# Side-chain changes in a minibinder against a DUF123 protein

The target is a DUF123 domain-containing protein from Chlorobiaceae, or possibly one domain of it: MSTEQFTIFGSKYRSGSYILLIHLSCTLHLAFGRFQQGKPFTLPEGDYLYIGSALGNNQNGSPLARRLIRHASRSGGKAPHAIQAAMIKLFSEGHFTGNGAIEATDKKLRWHIDYLLDHKEAEIDHVVIIRNPLRVEERLAEFLESLPETALIAPRLGAQDTRNSSHLLRITNRERILELLRQSLPEMVCSG

The starting design is a minibinder of 64 residues: MTPAQRMKVLRALLSLLEGLMAGDPEFVSEARRIVKEPPVDEAERGMPAAIQAQRRRARRERRQ

Computed backbone of the complex, before any changes:
């Protein structure tokens, strides 16, 4: 399934891996928490992708929905990312949840990616969702990193060995990346 | 993109697909076999398997 805001592989699982396509409307200067001892980075205006996974309780929980709605939240009562309302609607209608409604929650900055997504100039404008409970985040990151359309910002940015791996890359052609994913990940490989 | 760069992308893609299909041993076995094959030039794509095998044998003999 593909729309302007979502590309979804699979239909069965509430857990899986995802890619956030992020647009920066200006150049940002930030640290990613304690990454590299708080070293600041300059992220030019443009497009980025972030790879993550939510592999929690598939039977009783809503790991993908809860994680992605959290990513679209900002801290301190700031307005959420514009896509969040569409996320809540999609996940309520698409069997991403167990019993009960999903709601946005307050966010405290903890993960490297949180420090980027908290800026009003950073907006998630597309989400790729791979509904498959197998651990593939590192393989997905390696595939995307191998593409000529991606560039590292810093080695291991957004990755933590004791938690879900995460990766942040700069990109030059988001539509080409989406096309490659749609061609490379047929419905059959994600329908387990 | 060079042939070597193309093979790096293909290997990473096959590794991803192997991970997504880990419960399908025939797919995993086939993906691993494909990743281990030598690179095939673009002119060879689309040829019947017997012809591809003949060309691969000829290339190996030239290298020796």
């Amino acid at each position: 399934m593909s729309t302007e805001q979502f590309t979804i592989f699979g239909s069965k699982y509430r857990s899986g891996s995802y890619i956030l396509l992020i647009h920066l409307s200006c150049t940002l200067h930030l640290a990613f928490g304690r990454f590299q001892q708080g070293k600041p980075f300059t992220l030019p205006e443009g497009d980025y992708l972030y790879i993550g996974s939510a592999l929690g309780n598939n039977q009783n929980g809503s790991p993908l929905a809860r994680r992605l709605i959290r990513h679209a939240s900002r801290s301190g009562g700031k307005a959420p990312h514009a896509i969040q309302a569409a996320m809540i609607k999609l996940f309520s209608e698409g069997h991403f949840t167990g019993n009960g409604a999903i709601e946005a929650t307050d966010k405290k900055l903890r993960w490297h990616i949180d420090y980027l997504l908290d800026h009003k100039e950073a907006e998630i404008d597309h989400v790729v969702i791979i509904r498959n409970p197998l651990r593939v985040e590192e393989r997905l990151a390696e595939f995307l990193e191998s593409l000529p359309e991606t560039a590292l910002i810093a080695p291991r940015l957004g990755a933590q060995d004791t938690r879900n791996s995460s990766h942040l890359l700069r990109i030059t052609n988001r539509e080409r990346i989406l096309e490659l994913l749609r061609q490379s990940l047929p419905e059959m490989v994600c329908s387990g | 993109m060079t042939p070597a760069q193309r093979m790096k992308v293909l290997r990473a893609l096959l590794s991803l697909l192997e991970g997504l299909m880990a419960g399908d041993p025939e797919f995993v076995s086939e993906a691993r076999r494909i990743v281990k094959e030598p690179p095939v030039d673009e002119a060879e794509r689309g040829m019947p398997a017997a012809i591809q095998a003949q060309r691969r044998r000829a290339r190996r003999e030239r290298r020796q």

The site centres on the target helix bearing Arg139, Leu140, Phe143 and Ser146, with the loops at either end and a second stretch around Ser184. In the starting design, binder helix 1 lies along this surface. Its Val9 rests on target Ser146 and Leu147, its Ala12, Leu13 and Leu16 gather around target Phe143, and its Leu20 reaches target Asn132 and Val136. Binder Ser15 and Glu18 make polar contacts with target Arg139.

All structures and binding effects described here are computed predictions, not measurements. Each step modifies the best design so far, called the baseline, and is compared with it.

## Helix 1 and the adjoining loop

Step 1, G23D, is predicted to be advantageous and enters the baseline. Binder Gly23, in the loop after helix 1, has no stable contact with the target, and the aspartate only grazes target Leu134. So slight a contact explains little, although replacing a flexible glycine may steady the loop.

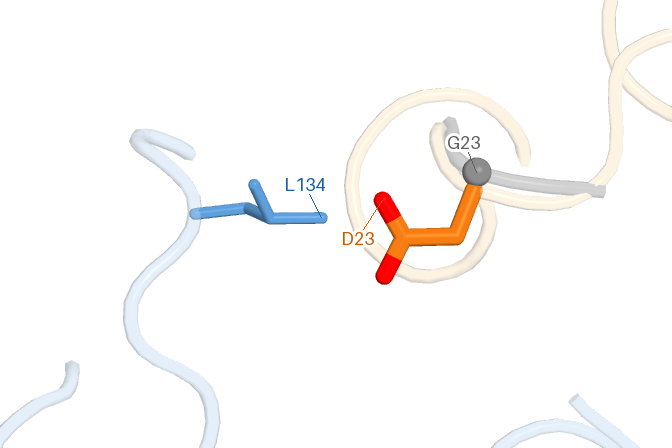
G23D beside target Leu134, with the old side chain in gray, the new one in orange and target residues in blue. Each close-up shows one of several predicted models, with close polar atoms joined by dashes; the description keeps to bonds found in a majority of the models.

Step 2, L13V, is predicted to be highly damaging and is discarded. Binder Leu13 sits against target Phe143 and Ser184, whereas the valine variant cannot be placed reliably on the target. Valine is shorter and less suited to a helix, which suggests that hydrophobicity alone is insufficient here.

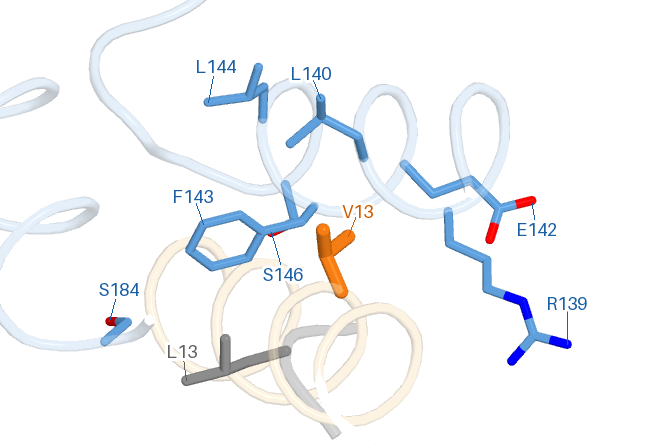
L13V laid onto the baseline pose, near target Phe143 and Ser184.

In step 3, L13S/L16Q/A22G is predicted to be severely damaging and is dropped. Binder Leu13 and Leu16 both cover target Phe143, with Leu16 also meeting Val136, Arg139 and Leu140, while binder Ala22 brushes target Leu134. No dependable pose remains. Polar replacements for the leucines probably suit this largely nonpolar patch poorly, but the changes cannot be separated.

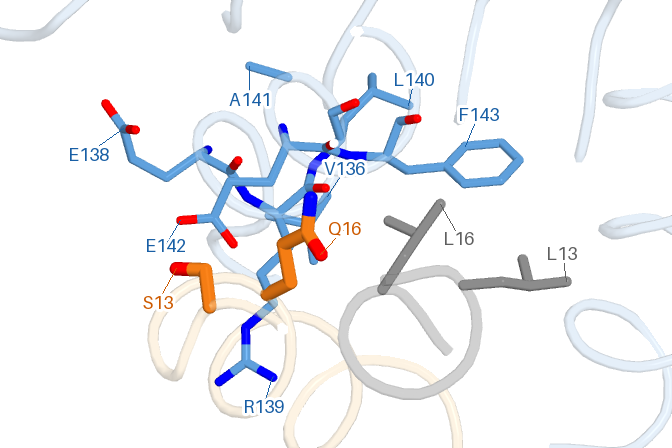
L13S/L16Q overlaid on the baseline pose, with target Val136, Arg139, Leu140 and Phe143.

Step 4 combines K8N/L13S/L16F/L20Y, a set predicted to be highly damaging, so the baseline stands. Binder Lys8 has no regular partner, but all the replaced leucines do, including Leu20, which lies against target Asn132 and Val136 and forms a backbone hydrogen bond to Asn132. The variant's placement is uncertain. Serine may leave a gap, while the aromatic rings may crowd spaces that fit leucine.

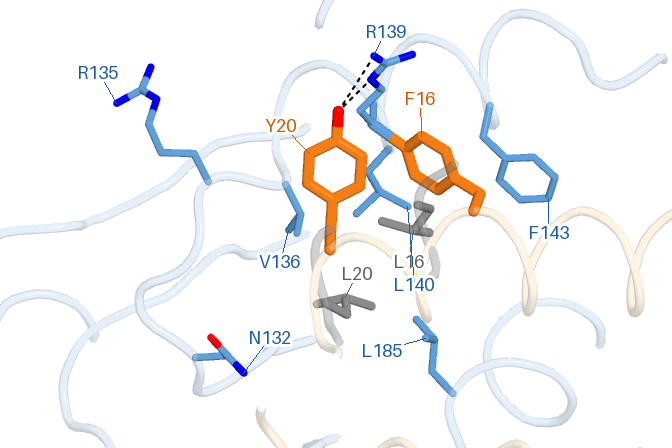
L16F/L20Y among target Asn132, Val136, Arg139 and Phe143.

The single change of step 5, E18W, is predicted to be damaging and is not kept. Binder Glu18 forms a salt bridge with target Arg139, and with tryptophan the model finds no convincing arrangement. Loss of the charge pair is a likely cause, though the bulk of the ring could contribute.

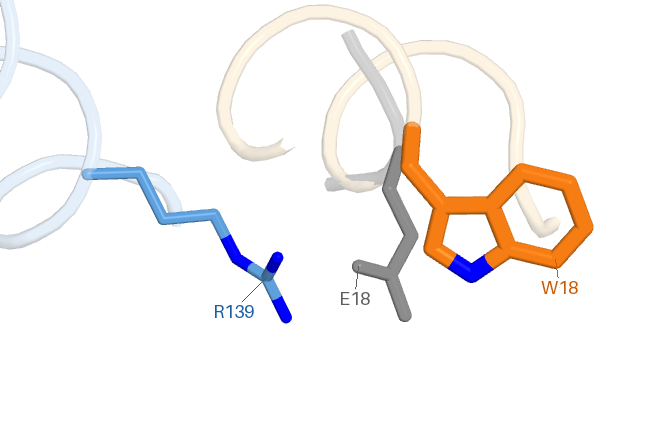
E18W next to target Arg139.

Step 6, A12N/L20H/M21L, is predicted to be strongly damaging and is rejected. In the baseline, binder Ala12 lies on target Phe143, Leu20 on target Asn132 and Val136, and Met21 on target Met188. The variant has no well-defined pose. Asparagine and histidine bring polar groups into nonpolar contacts, a plausible cost that this combination cannot assign to either.

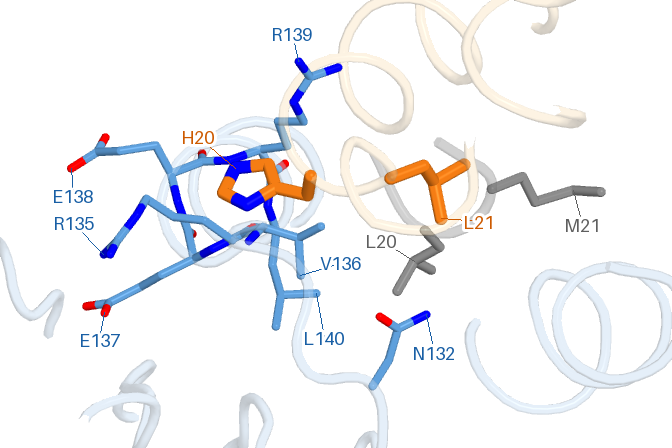
L20H/M21L superimposed on the baseline pose, near target Asn132, Val136 and Arg139.

For step 7, V9Y/L17H/G19Y/L20T is predicted to be highly damaging and is set aside. Binder Val9 contacts target Ser146 and Leu147, Leu17 contacts target Met188, and Gly19 skims target Leu134, Val136 and Arg139. With these and Leu20 replaced, the binder cannot be positioned with confidence. Added bulk at positions 9 and 19 and added polarity at 17 and 20 could each disturb the fit.

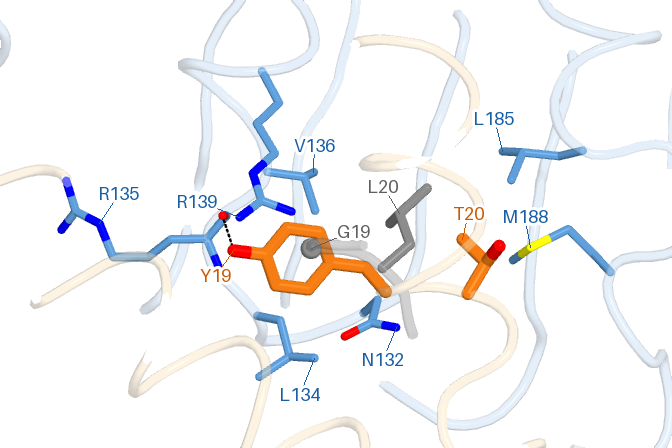
G19Y/L20T with target Asn132, Leu134, Val136 and Arg139.

Step 8, K8H/V9R/E18F, is predicted to be severely damaging, leaving the baseline unchanged. Binder Lys8 has no lasting contact, but Val9 meets target Ser146 and Leu147, and Glu18 pairs with target Arg139. No reliable pose emerges, perhaps because a long charged side chain replaces a compact nonpolar one just as the salt bridge is removed.

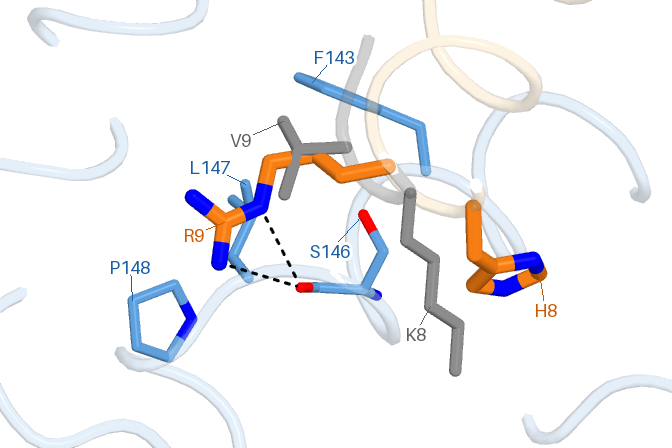
K8H/V9R near target Phe143, Ser146, Leu147 and Pro148.

In step 9, K8R is predicted to be tolerated, with essentially no effect, and the baseline keeps lysine. Arginine preserves the positive charge and just reaches target Ser146, whereas lysine has no steady partner. Binder position 8 therefore appears peripheral.

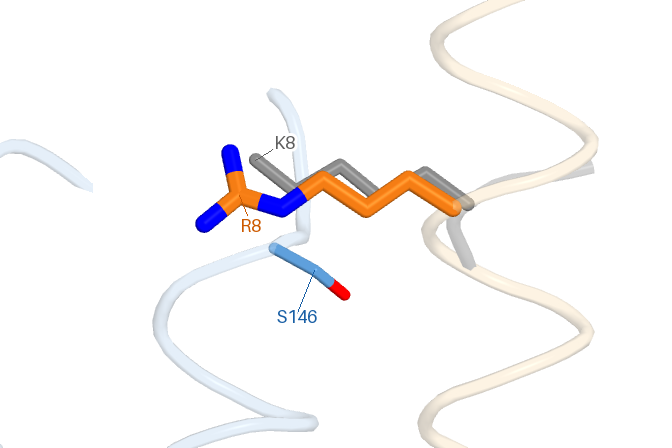
K8R beside target Ser146.

## Helices 1 and 3 and the stretch between them

Step 10, A4E/P48M/A50L, is predicted to be strongly advantageous, and all three changes are carried forward. In binder helix 3, Met48 rests on target Gln183, where proline made no stable contact. Positions 4 and 50 lack steady target contacts both before and after.

The pose also shifts. Binder Leu16 trades target Val136 for Leu185, binder Leu17 and Leu20 gain target Pro186, and binder Met21 leaves target Met188. The benefit may come from this repacking, or from an effect on helix 3 of removing proline, but no single change can be credited.

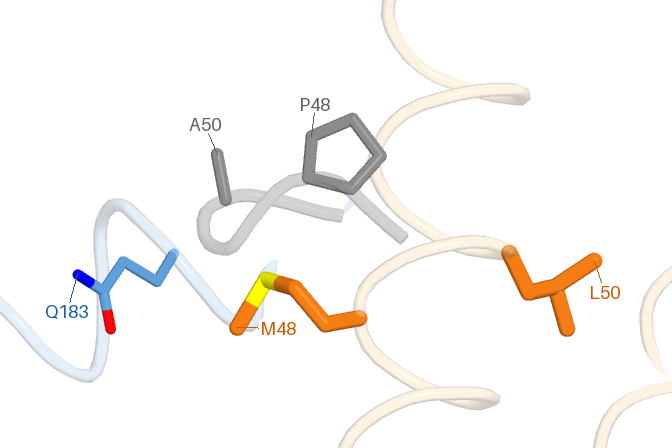
P48M/A50L near target Gln183, with the old binder laid onto the new pose.

Step 11, L20E/A22L/D23L/R62K, is predicted to be highly damaging and is discarded. Binder Leu20 now nestles among target Asn132, Val136, Pro186 and Met188, binder Arg62 forms a salt bridge with target Glu187, and binder Ala22 and Asp23 make only glancing contacts. The variant lacks a trustworthy pose. Lysine could in principle keep the salt bridge, so a charge in the largely nonpolar surroundings of position 20 is a likelier, though unproven, cause.

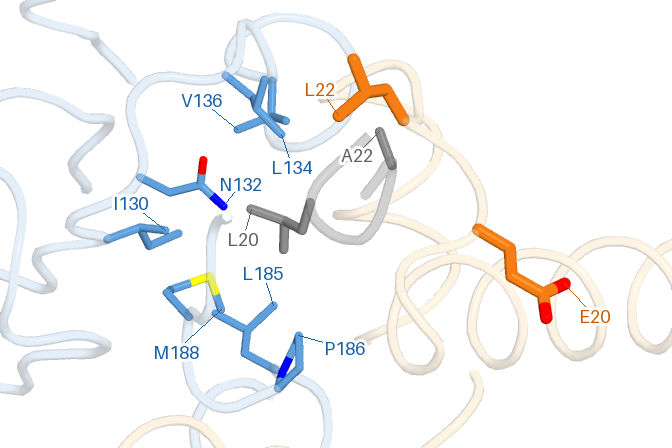
L20E/A22L laid onto the baseline pose, with target Asn132, Leu134, Val136 and Pro186.

In step 12, V9K/L13Q/S15Y/D23K is predicted to be severely damaging and is dropped. Binder Lys9 keeps target Leu147 but loses Ser146. Binder Gln13 still meets target Phe143 and Ser184 and adds a hydrogen bond to the latter. Binder Tyr15 leans on target Arg139 and retains the backbone hydrogen bond, but lacks the additional one that serine made. Binder Lys23 gives up a faint contact with target Val189 and Cys190, and binder Met48 leaves target Gln183. The new hydrogen bond apparently cannot offset these losses.

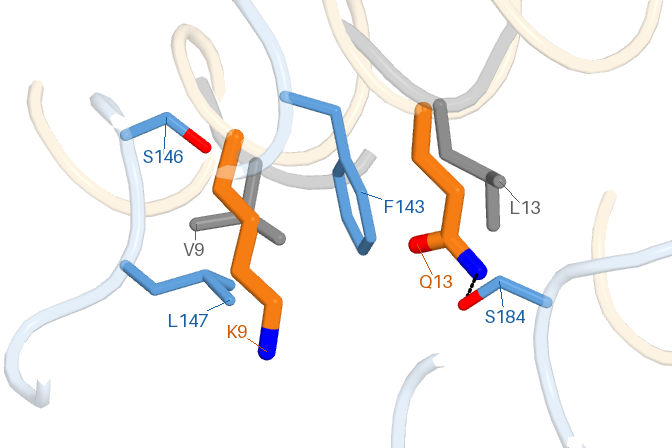
V9K/L13Q against target Phe143, Ser146, Leu147 and Ser184.

Step 13 introduces A12P/G19P/M48A, which is predicted to be highly damaging and is not retained. The changes affect the contacts of binder Ala12 with target Phe143 and of binder Met48 with target Gln183, as well as the close approach at Gly19. The resulting placement is unreliable. Proline cannot donate a backbone hydrogen bond, so distortion of helix 1 is a reasonable inference, although shortening Met48 may also matter.

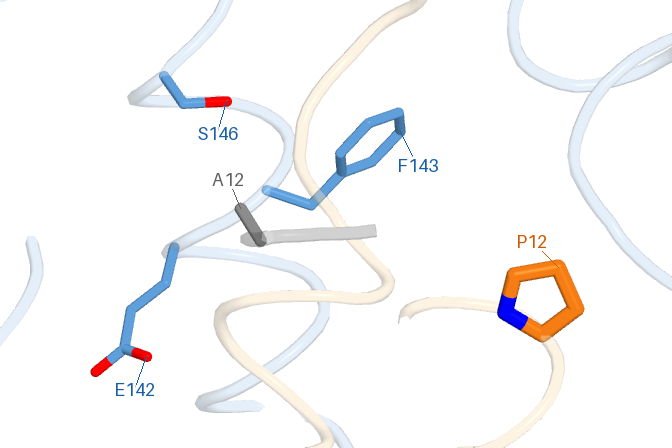
A12P overlaid on the baseline pose, near target Glu142, Phe143 and Ser146.

Step 14, D24N, is predicted to be tolerated but brings no clear gain, so Asp24 stays. Neither residue at this binder loop position engages the target. Elsewhere, binder Phe27 and Ile51 gain contact with target Pro186 as binder Leu20 loses it, and binder Arg55 no longer lies against target Glu187. These rearrangements may roughly cancel.

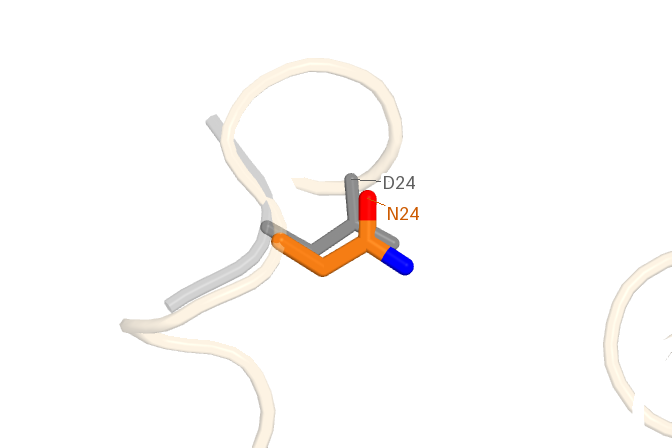
D24N, with no target residue close enough to be drawn.

In step 15, R55I is predicted to be strongly damaging and is rejected. From helix 3, binder Arg55 hydrogen-bonds to the backbone of target Arg182 and lies along Glu187. Isoleucine has neither the reach nor a side-chain donor, and the variant has no secure pose. Because the change stands alone, it suggests that Arg55 is an important anchor.

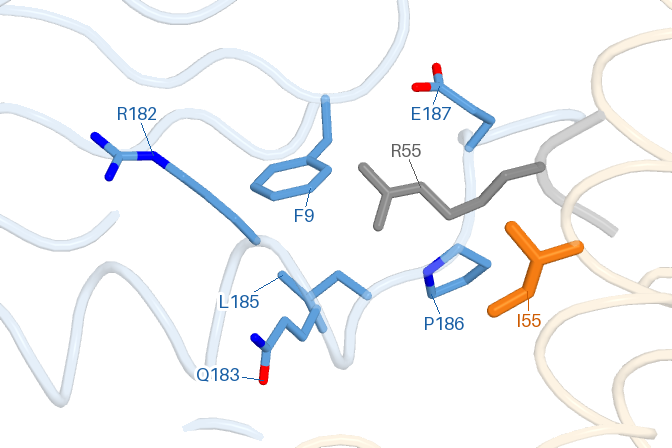
R55I superimposed on the baseline pose, with target Arg182, Leu185, Pro186 and Glu187.

## The end of helix 1 and the target loop around Leu134

Step 16, G19Y on its own, is predicted to be highly damaging, and glycine is kept. Binder Gly19 only skims target Leu134, Val136 and Arg139. Tyrosine presses against target Arg135, Val136 and Arg139, but the backbone hydrogen bond between binder Ser15 and target Arg139 disappears. The ring may prevent the helix from seating closely, despite making fuller contact itself.

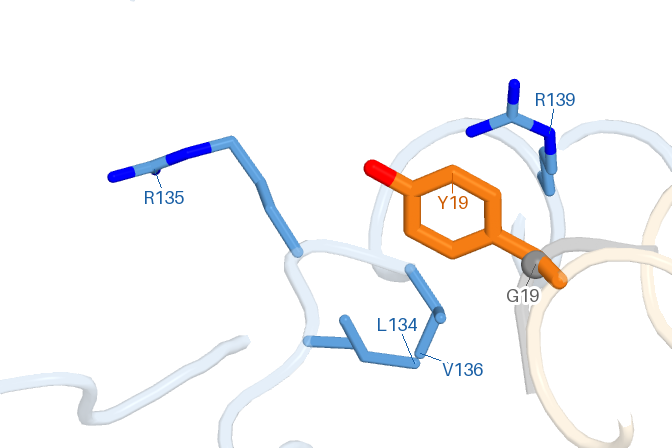
G19Y among target Leu134, Arg135, Val136 and Arg139.

Step 17, A22P/K36N/P38Y/R56E, is predicted to be advantageous, and the whole set joins the baseline. Binder Pro22 settles against target Leu134, which alanine only brushed. Binder positions 36 in helix 2, 38 in a loop and 56 in helix 3 have no stable target contact in either design. Proline may improve packing and stiffen its loop, but indirect effects of the other changes cannot be excluded.

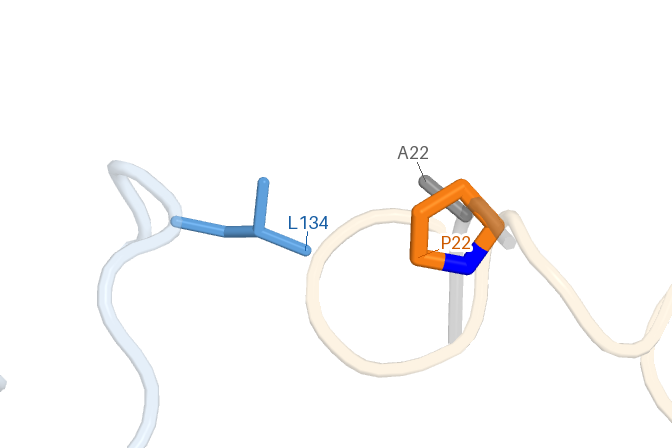
A22P beside target Leu134.

In step 18, L16E/L20R/M21Y is predicted to be severely damaging and is discarded. Binder Leu16 fits against target Arg139, Leu140, Phe143 and Leu185, Leu20 against target Asn132 and Val136, and Met21 against target Pro186. The variant cannot be placed reliably. Although glutamate might pair with Arg139, burying charges in place of the leucines probably costs more than such a pair could return.

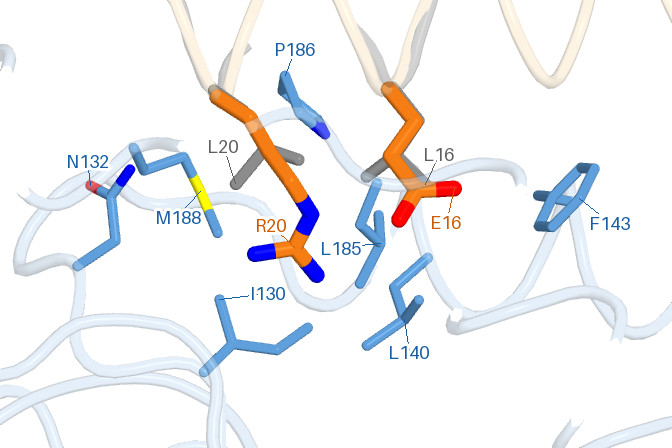
L16E/L20R laid onto the baseline pose, with target Asn132, Leu140, Phe143 and Leu185.

## The interface as a whole

The best design overall is the one from step 17: MTPEQRMKVLRALLSLLEGLMPDDPEFVSEARRIVNEYPVDEAERGMMALIQAQRERARRERRQ

It carries A4E/A22P/G23D/K36N/P38Y/P48M/A50L/R56E. Together these changes are predicted to be strongly advantageous relative to the start, and the interface is modelled with confidence.

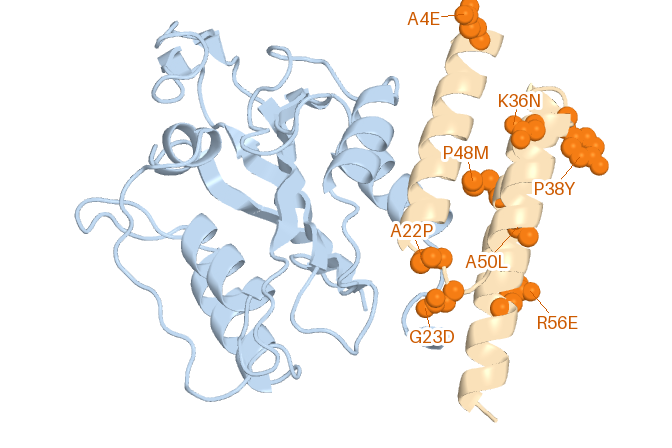
The final complex, with the target in pale blue, the binder in pale orange and side chains that differ from the start as orange spheres.

The predictions favor an unbroken helix 1 with a closely fitting nonpolar face. Binder Ala12, Leu13 and Leu16 surround target Phe143, flanked by Val9 on target Ser146 and Leu147 and by Leu20 on target Asn132 and Val136. Binder Leu17 and Met21 cover target Pro186, and binder Pro22 meets target Leu134. Within this group, only the preference for leucine at position 13 rests on an isolated change.

Around that face, the predictions favor specific polar partners. Target Arg139 takes hydrogen bonds from binder Ser15, with a small Gly19 nearby. Binder Glu18 is preferred to tryptophan, although its initial salt bridge is not among the final contacts. On helix 3, Arg55 hydrogen-bonds to the backbone of target Arg182 and Leu185, Ile51 rests on target Ser184, and Gln54, Ala58 and Arg62 engage target Glu187, the last through a salt bridge. Binder Met48 arrives with a large gain, but its contact with target Gln183 does not persist in the final model.

The predictions argue most directly against shortening Leu13, placing a large aromatic residue at 18 or 19, and exchanging Arg55 for a short nonpolar side chain. Less directly, the combined changes argue against polar or charged residues on the nonpolar face and prolines within helix 1. Conservative changes at the peripheral binder positions 8 and 24 are expected to make little difference.